# Reading a nanobody interface against a VapC family toxin

The target is the type II toxin-antitoxin system VapC family toxin from Arthrobacter, and the binder is a nanobody. Every structure and every binding outcome here was calculated by a model; none was measured. Residues are numbered sequentially along each chain.

Target sequence: MTEFLLDSNALVLAMTSPDRLSDTARLIIEDLEIRTFASAASAYELAYKYSRGRLAVLDPIMTGYRQHVKRVVTEELSLSAEHALAAASLEWLHRDPFDRMIAAQAAVEGLTLVTSDRALQDFKLVSTIW

Starting binder sequence: QVQLVESGGGLVQAGGSLRLSCAASGYISSLAVMGWFRQAPGKEREGVAAMILENDFPLYADSVKGRFTISRDKGKNTVYLQMDSLKPEDTATYYCAAQDKGYTGPGMDHWGQGTQVTVSS

Predicted complex (target, then binder):
């Protein structure tokens, strides 16, 4: 049974603008029998960027963030030292620490990553779909 | 270039069944997803069913779950949609569509011409 991890962008779209998800991502996210996950890395990334005045689209969801996430995914995943060490050791020129953590978590947990990010798709660390 | 050709549409009474076929040709090794969409008059096109080709993982819209089954014949590069327990609400033009590996945009990358399915009461 394939299970999915949403990257931060997919998670934001699912919560705020689901019509902007790809057709395939919408079918995944809207099926309540499919297990989908959000990473604690996304929570940190989105809160950090929002606190610096970026991502105004998050205004309606940053209060009560976890409640909103639970409406669009099955479960929120914690980050472990295993995930962090795996992310740090990636032989990847991609410098975004949030993407590295999310990709590493998907690989460690055996999840397919829902992402429109070409760098994640081209890296081939994990299966991706958009 | 990828070409998608649908067949199997037609007129059927409510409660009946139809099987749609979509044959893919051309550069099909580039495909990550194949699926079915439909558009009824006056409505937006909507996803019906799709298959993630890497592991044959099926996806369904809630409105068809339990009634429609997507399947694949790898040897023929063909995806099927078995439609059972058809309702008048299923009346639409059904399109085969496919998505390339890698990011290409929010919609499907390749579309067939469509086949009409009409379910009479």
């Amino acid at each position: 049974m394939t299970e999915f991890l949403l990257d931060s962008n997919a998670l934001v779209l699912a919560m705020t603008s689901p019509d902007r998800l790809s057709d395939t991502a919408r079918l995944i996210i809207e099926d309540l029998e499919i297990r989908t996950f959000a990473s604690a890395a996304s929570a940190y990334e989105l809160a950090y960027k929002y606190s610096r005045g970026r991502l105004a689209v998050l205004d309606p969801i940053m209060t009560g963030y976890r409640q909103h996430v639970k409406r669009v995914v099955t479960e929120e995943l914690s980050l472990s030292a295993e995930h962090a060490l795996a992310a740090a050791s990636l032989e990847w020129l991609h410098r975004d620490p949030f993407d590295r953590m999310i990709a590493a978590q998907a690989a460690v947990e055996g999840l397919t990553l829902v992402t429109s990010d070409r760098a994640l798709q081209d890296f081939k660390l994990v299966s991706t779909i958009w | 270039q990828v070409q998608l050709v649908e067949s199997g549409g037609g007129l059927v009474q409510a409660g009946g069944s139809l099987r749609l076929s979509c044959a893919a040709s051309g550069y099909i090794s580039s495909l990550a997803v194949m699926g079915w969409f439909r558009q009824a008059p006056g409505k937006e096109r909507e996803g019906v069913a799709a298959m993630i080709l890497e592991n044959d993982f099926p996806l369904y819209a809630d409105s068809v779950k339990g009634r429609f089954t997507i399947s694949r014949d790898k040897g023929k590069n063909t995806v099927y949609l078995q439609m059972d327990s058809l309702k008048p609400e299923d009346t639409a033009t059904y399109y085969c569509a496919a998505q390339d590996k890698g990011y290409t945009g929010p919609g499907m990358d390749h579309w067939g011409q469509g086949t009409q399915v009409t379910v009479s009461s």

## The first loop and the middle of the third

The first variant combined S to E at position 29, in the binder's first loop (CDR1), with G to S at position 105, in its third (CDR3). S29 had no steady contact with the target, and G105 only brushed the target's W130. When introduced into this binder, the pair was predicted to improve binding, so it became the working design. E29 still touched nothing steadily, while S105 lay lightly against the target's S22 and W130. Those contacts are too slight to explain the gain.

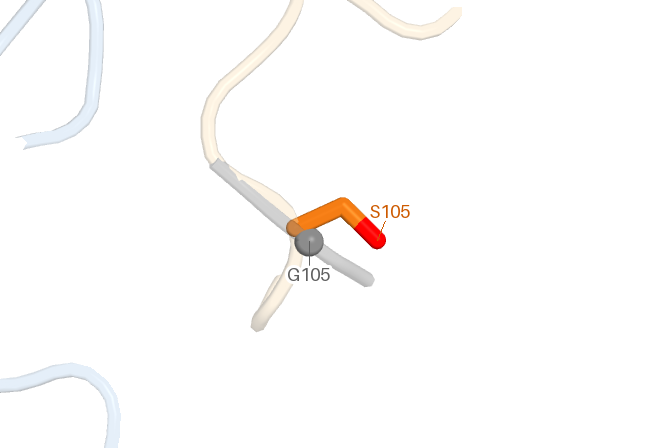
Close-up of G105S, with the old side chain gray and the new one orange; target residues would be blue, but none is close enough to be drawn. The close-ups each come from a single predicted structure, whose polar contacts are dashed; the discussion ignores those that don't recur across predictions.

## The second loop and its neighbors in the third

The next variant changed E to Y at position 54 and L to M at position 59, both in the second loop (CDR2), and G to D at position 102 in CDR3. E54 hydrogen-bonded to the target's S127, L59 nestled against its L27 and I28, and G102 lightly met R118 and Q121. The variant was predicted to bind much less strongly, so the working design stayed. The model gave no trustworthy placement, leaving no new contacts to read. One plausible cost was the loss of the acidic side chain that had reached S127.

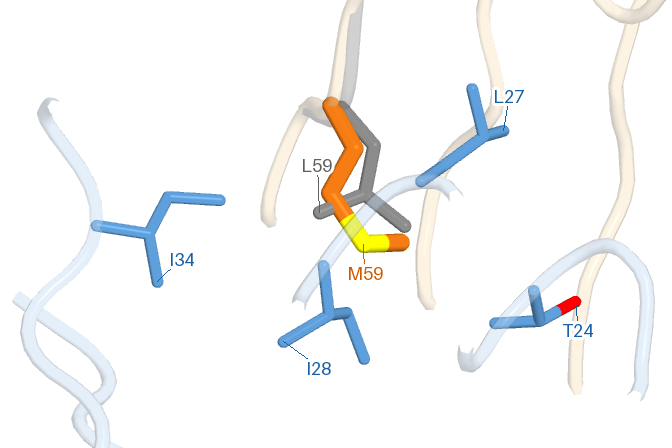
Close-up of L59M, laid onto the earlier design's pose, with the target's T24, L27, I28 and I34.

Next came A to D at position 50 and I to M at position 52, both in CDR2, with T to H at position 104 in CDR3. A50 sat lightly by the target's L27, I52 pressed against F4 and I129, and T104 rested on R118. From what the model says, the combination likely diminished binding by a wide margin, and it was not carried forward. Its binding arrangement could not be settled. D50 would have put a charge beside nonpolar L27, a likely penalty, though the other two edits may have contributed.

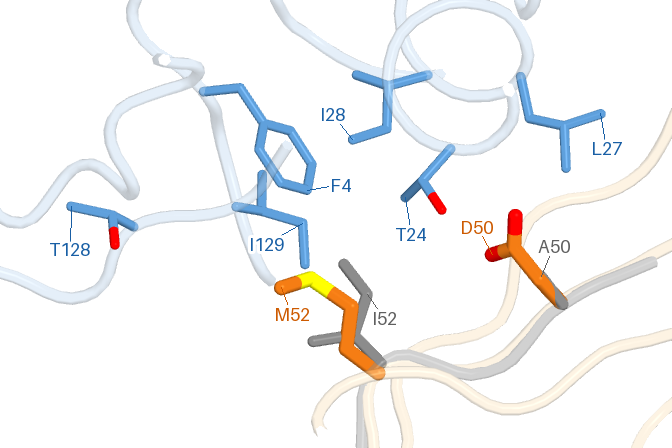
Close-up of I52M and A50D, laid onto the earlier design's pose, with the target's F4, T24, L27, I28, T128 and I129.

Another variant took F to E at position 57 in CDR2, plus Y to N at position 103 and T to V at position 104 in CDR3. F57 filled a patch formed by the target's M1, T2, F4 and I34. Y103 made light contact with Q121 and W130, and T104 lay on R118. Together, these substitutions were predicted to reduce affinity severely, and the working design was kept. No dependable interface emerged. E57 would have set a negative charge in a largely nonpolar patch, which probably hurt.

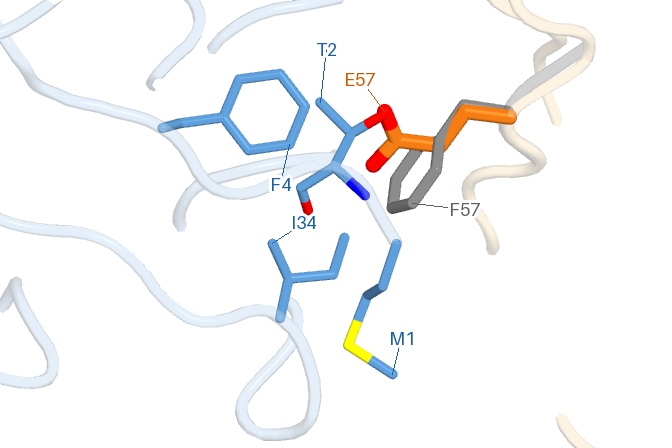
Close-up of F57E, laid onto the earlier design's pose, with the target's M1, T2, F4 and I34.

The following variant joined E to L at position 54 with S to V at position 105 and G to H at position 107. E54 held its hydrogen bond to the target's S127, S105 lightly met S22 and W130, and G107 grazed D23. Looking at this set, the predicted binding verdict was strongly unfavorable, and the working design was unchanged. The model could not place the variant reliably. L54 has no polar side-chain group with which to replace the bond to S127, a likely loss; the shares of V105 and H107 are unknown.

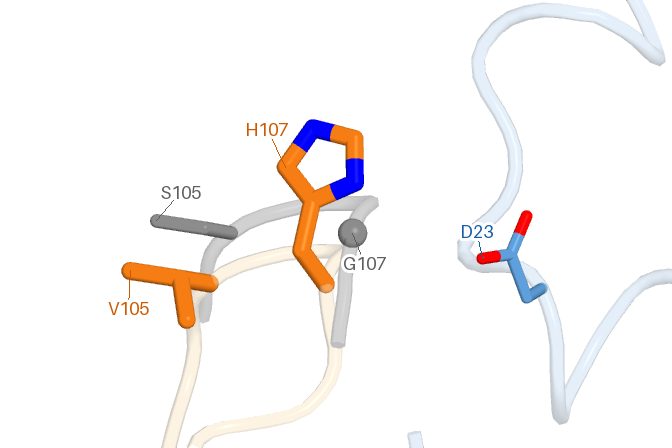
Close-up of S105V and G107H, with the target's D23.

## The base of the first loop and the length of the third

The next set held V to I at position 33 in CDR1, Q to D at position 99 and P to D at position 106, the latter two in CDR3. V33 lightly touched the target's T24 and I129. The Q99 side chain hydrogen-bonded to T24 and to the backbone of W130, while P106 shared a backbone-to-backbone hydrogen bond with D23. When introduced into this binder, the three edits were predicted to impair binding badly, so they were dropped. The new contacts could not be determined. D106 would have brought a second negative charge near D23, a possible source of repulsion.

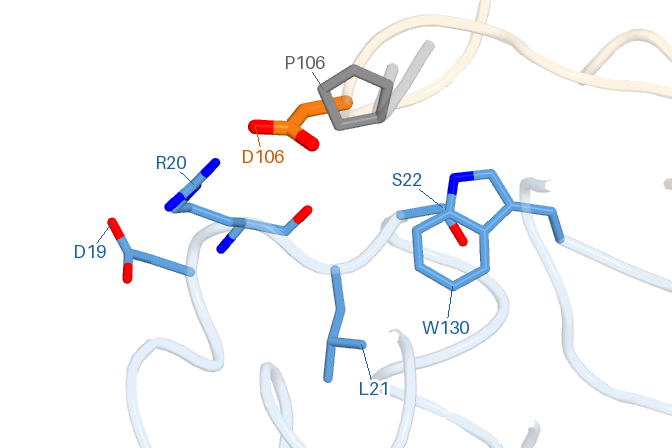
Close-up of P106D, with the target's D19, R20, L21, S22 and W130.

A related variant carried V to Y at position 33, P to N at position 106 and M to N at position 108. V33 and P106 had the contacts just described, and M108 lay lightly near the target's D23 and T24. This variant was predicted to bind far less strongly, and the working design stood. Again, the model offered no usable arrangement. N106 carries no charge, so repulsion from D23 cannot explain this result, and nothing singles out one of the three edits.

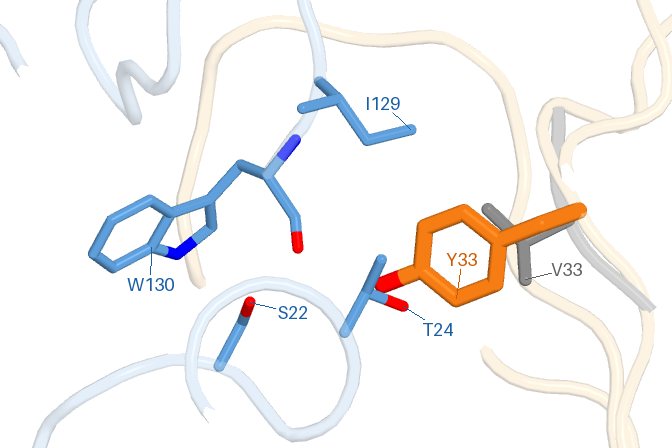
Close-up of V33Y, laid onto the earlier design's pose, with the target's S22, T24, I129 and W130.

Then V to T at position 33 was combined with G to K at position 102 and Y to E at position 103. V33 sat lightly by the target's T24 and I129, G102 by R118 and Q121, and Y103 by Q121 and W130. From what the model says, the set likely diminished binding greatly, and it was discarded. No interface could be read with assurance. K102 might have been repelled by positively charged R118, but D102 had also appeared in a losing set, so charge alone does not settle what position 102 needs.

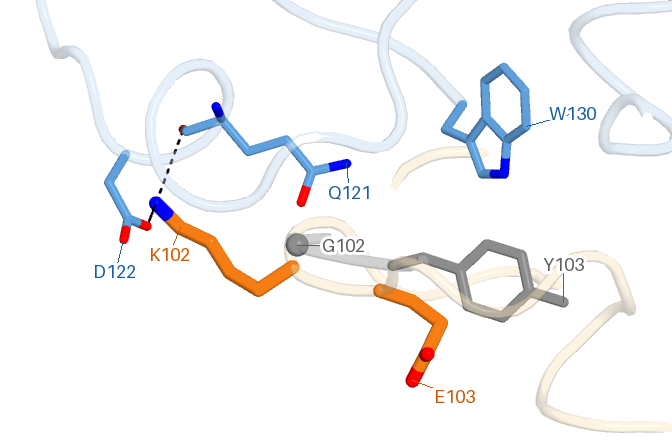
Close-up of Y103E and G102K, with the target's Q121, D122 and W130.

A smaller set changed L to W at position 59 and T to D at position 104. L59 was held against the target's L27 and I28, and T104 rested on R118. The pair was predicted to reduce affinity sharply, leaving the working design in place. The model did not settle on a credible contact pattern. W59 is much bulkier than L59 and may not have fitted. D104 is a useful caution: an acid near basic R118 looks attractive on paper, yet it did not rescue the pair.

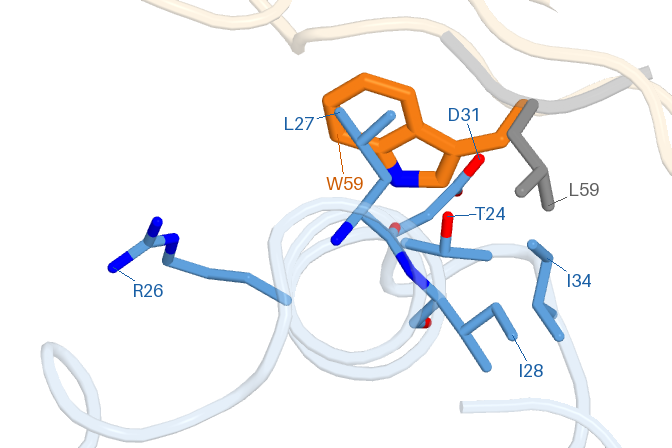
Close-up of L59W, laid onto the earlier design's pose, with the target's T24, R26, L27, I28, D31 and I34.

## The second loop beside the target's first residues

The next variant brought together I to L at position 52, N to L at position 55 and Y to N at position 103. I52 pressed on the target's F4 and I129, N55 hydrogen-bonded to T2, and Y103 lightly met Q121 and W130. Looking at these edits, the predicted verdict was heavily unfavorable, so none was kept. This time the contacts were readable. L52 kept both nonpolar partners, and N103 gained a backbone hydrogen bond to Q121. L55, however, only skimmed T2, T112 and S127, E54 lost its bond to S127, and F57 lost M1. Replacing polar N55 with a nonpolar side chain probably contributed.

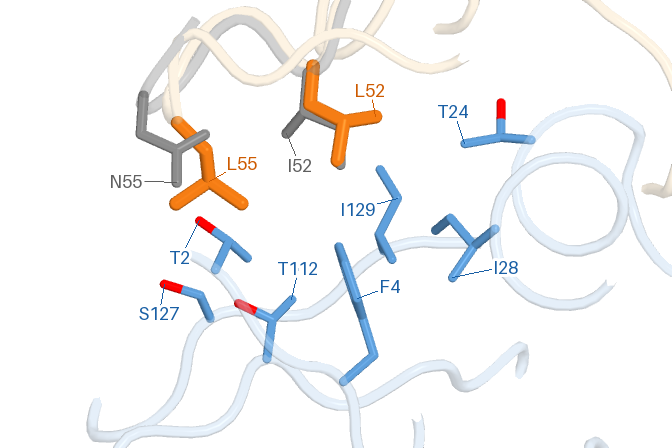
Close-up of I52L and N55L, with the target's T2, F4, T24, I28, T112, S127 and I129.

## The third loop around D23 and T24

Another variant paired A to N at position 32 in CDR1 with G to H at position 107 and M to Y at position 108 in CDR3. A32 made no steady contact, G107 grazed the target's D23, and M108 lightly touched D23 and T24. When introduced into this binder, the combination was predicted to improve binding, and it became the new working design. N32 now brushed I129, H107 hydrogen-bonded to D23, and Y108 lay against D23 while hydrogen-bonding to T24. Q99 gave up its own bond to T24. The new polar side chains around D23 and T24 offer a likely reason.

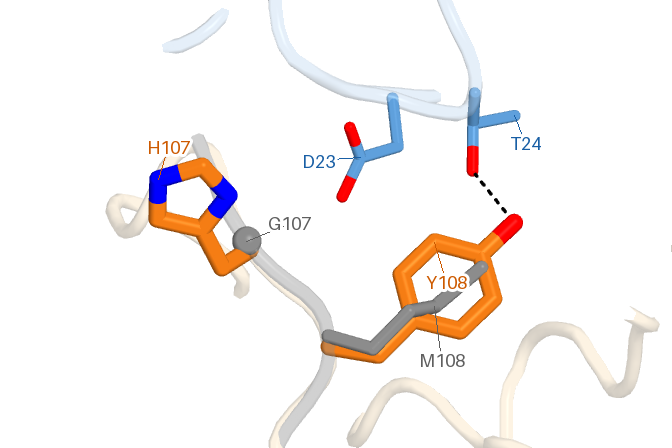
Close-up of M108Y and G107H, with the target's D23 and T24.

On that design, D to G at position 56, Y to D at position 103 and D to S at position 109 were tried. D56 and D109 had no steady contact. Y103 sat against the target's W130, and its backbone hydrogen-bonded to Q121. This variant was predicted to bind more strongly, and it replaced the working design. G56 and S109 remained out of contact, D103 kept only light touches on Q121 and W130, and T104 came to rest on S116. With contacts lost as well as gained, the interface does not explain the improvement.

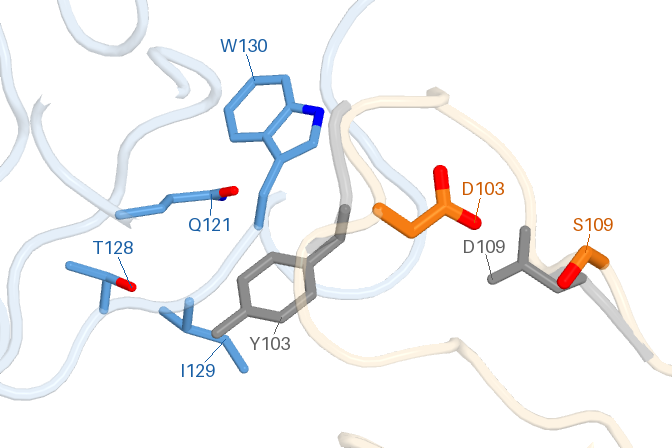
Close-up of Y103D and D109S, with the target's Q121, T128, I129 and W130.

## The second and third loops together

A further variant took E to Q at position 54, F to H at position 57 and Y to M at position 108. E54 bonded to the target's S127, and F57 covered M1, T2, F4 and I34. Y108 lay on D23, with a side-chain hydrogen bond to T24 and a backbone one to D23. From what the model says, the set likely diminished binding, and the working design was retained. Q54 kept its bond to S127. H57 hydrogen-bonded to T2 but lost the nonpolar neighbors, and M108 made only light contact with D23 and T24. Trading nonpolar cover for polarity at position 57 was probably one cost.

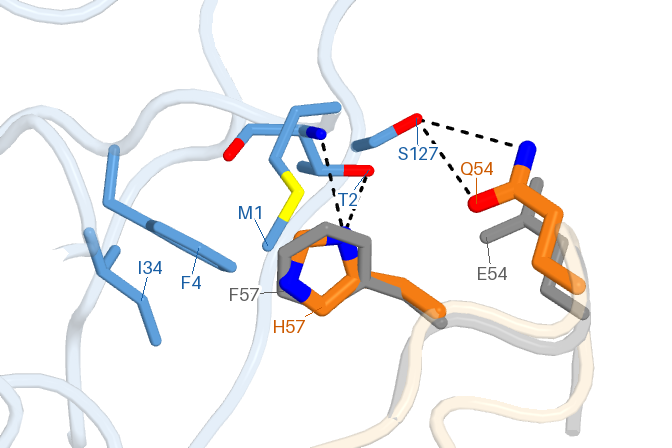
Close-up of F57H and E54Q, with the target's M1, T2, F4, I34 and S127.

F to E at position 57 then returned in new company: T to I at position 104 and S to N at position 105. F57 still covered the target's M1, T2, F4 and I34. T104 lay against S116, its backbone hydrogen-bonded to W130, and S105 lightly met S22 and W130. These substitutions were predicted to reduce affinity drastically, and the working design was left as it was. No reliable placement came out. The charge of E57 among nonpolar residues is again a likely problem, though not an isolated one.

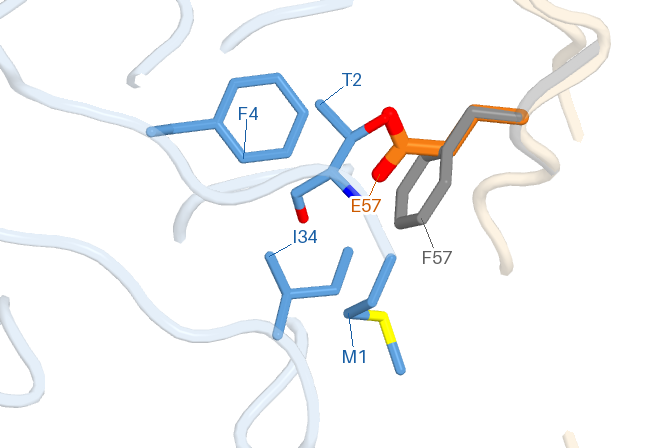
Close-up of F57E, laid onto the earlier design's pose, with the target's M1, T2, F4 and I34.

Another variant changed S to G at position 105, H to G at position 107 and Y to M at position 108. S105 had its light contacts with the target's S22 and W130, H107 its hydrogen bond to D23, and Y108 its contacts with D23 and T24. Looking at this set, the predicted verdict was unfavorable, and the working design was not replaced. G105 gained a backbone hydrogen bond to W130, but G107 and M108 merely skimmed their old partners, and Q99 lost its bond to the W130 backbone. The loss of polar side chains facing D23 and T24 probably outweighed the gain.

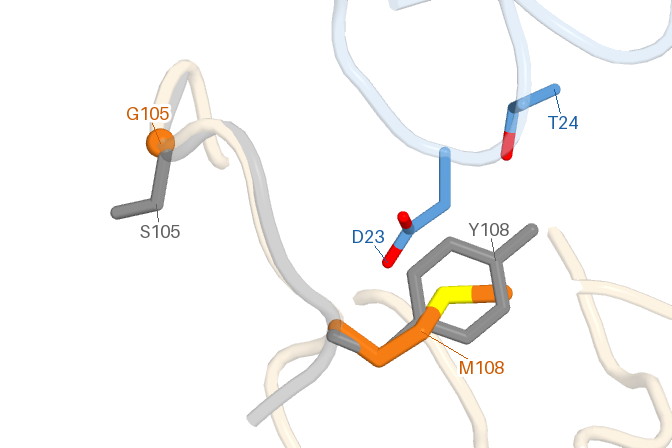
Close-up of Y108M and S105G, with the target's D23 and T24.

## The final design and what this target wants

The best design overall was the one formed by the D56G, Y103D and D109S set, built on the earlier gains. It was predicted to bind far better than the starting binder.

Final binder sequence: QVQLVESGGGLVQAGGSLRLSCAASGYIESLNVMGWFRQAPGKEREGVAAMILENGFPLYADSVKGRFTISRDKGKNTVYLQMDSLKPEDTATYYCAAQDKGDTSPHYSHWGQGTQVTVSS

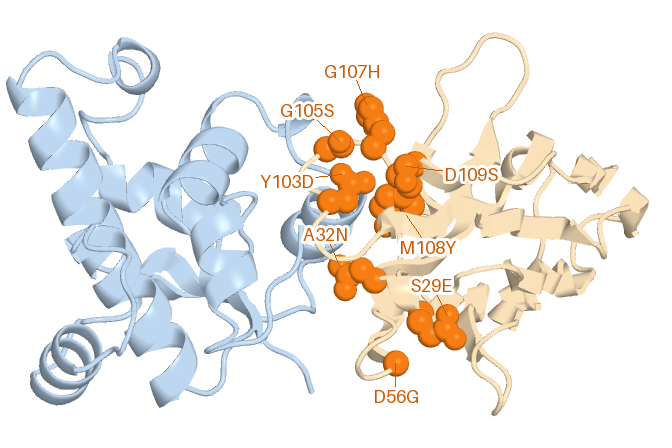
The whole final complex, with the target pale blue, the binder pale orange, and the side chains that differ from the start shown as orange spheres.

The predictions favor a binder whose second loop offers nonpolar side chains at I52, F57 and L59. F57 covers the target's M1, T2, F4 and I34, and the sets that put E or H there all lost ground. M or W at position 59 also came in losing sets, as did M or L at position 52, although L52 kept its contacts. Between these residues, polar E54 and N55 reach S127 and T2. Q54 preserved the bond to S127, so a negative charge may not be essential there.

In the third loop, the predictions favor H107 and Y108 together facing D23 and T24, supported by Q99 bonding to the W130 backbone and P106 pairing with D23 through its backbone. H107 without Y108 appeared in a losing set, so its own share is uncertain. T104 is best left alone: H, V, D and I all arrived in losing sets. In the framework, F37 rests on D23 and K65 forms a salt bridge with D31 and E33; neither was varied, so their importance is inferred from contacts alone.

The main things to avoid are charge in the nonpolar patch under F57 and the loss of polar groups near D23 and T24. Keeping V33 and G102 also looks prudent, since every set that altered them fared badly. Position 103 is less clear: D came with a gain, N and E with losses. Because the edits were tried in groups, these are leads to test one at a time, not settled rules.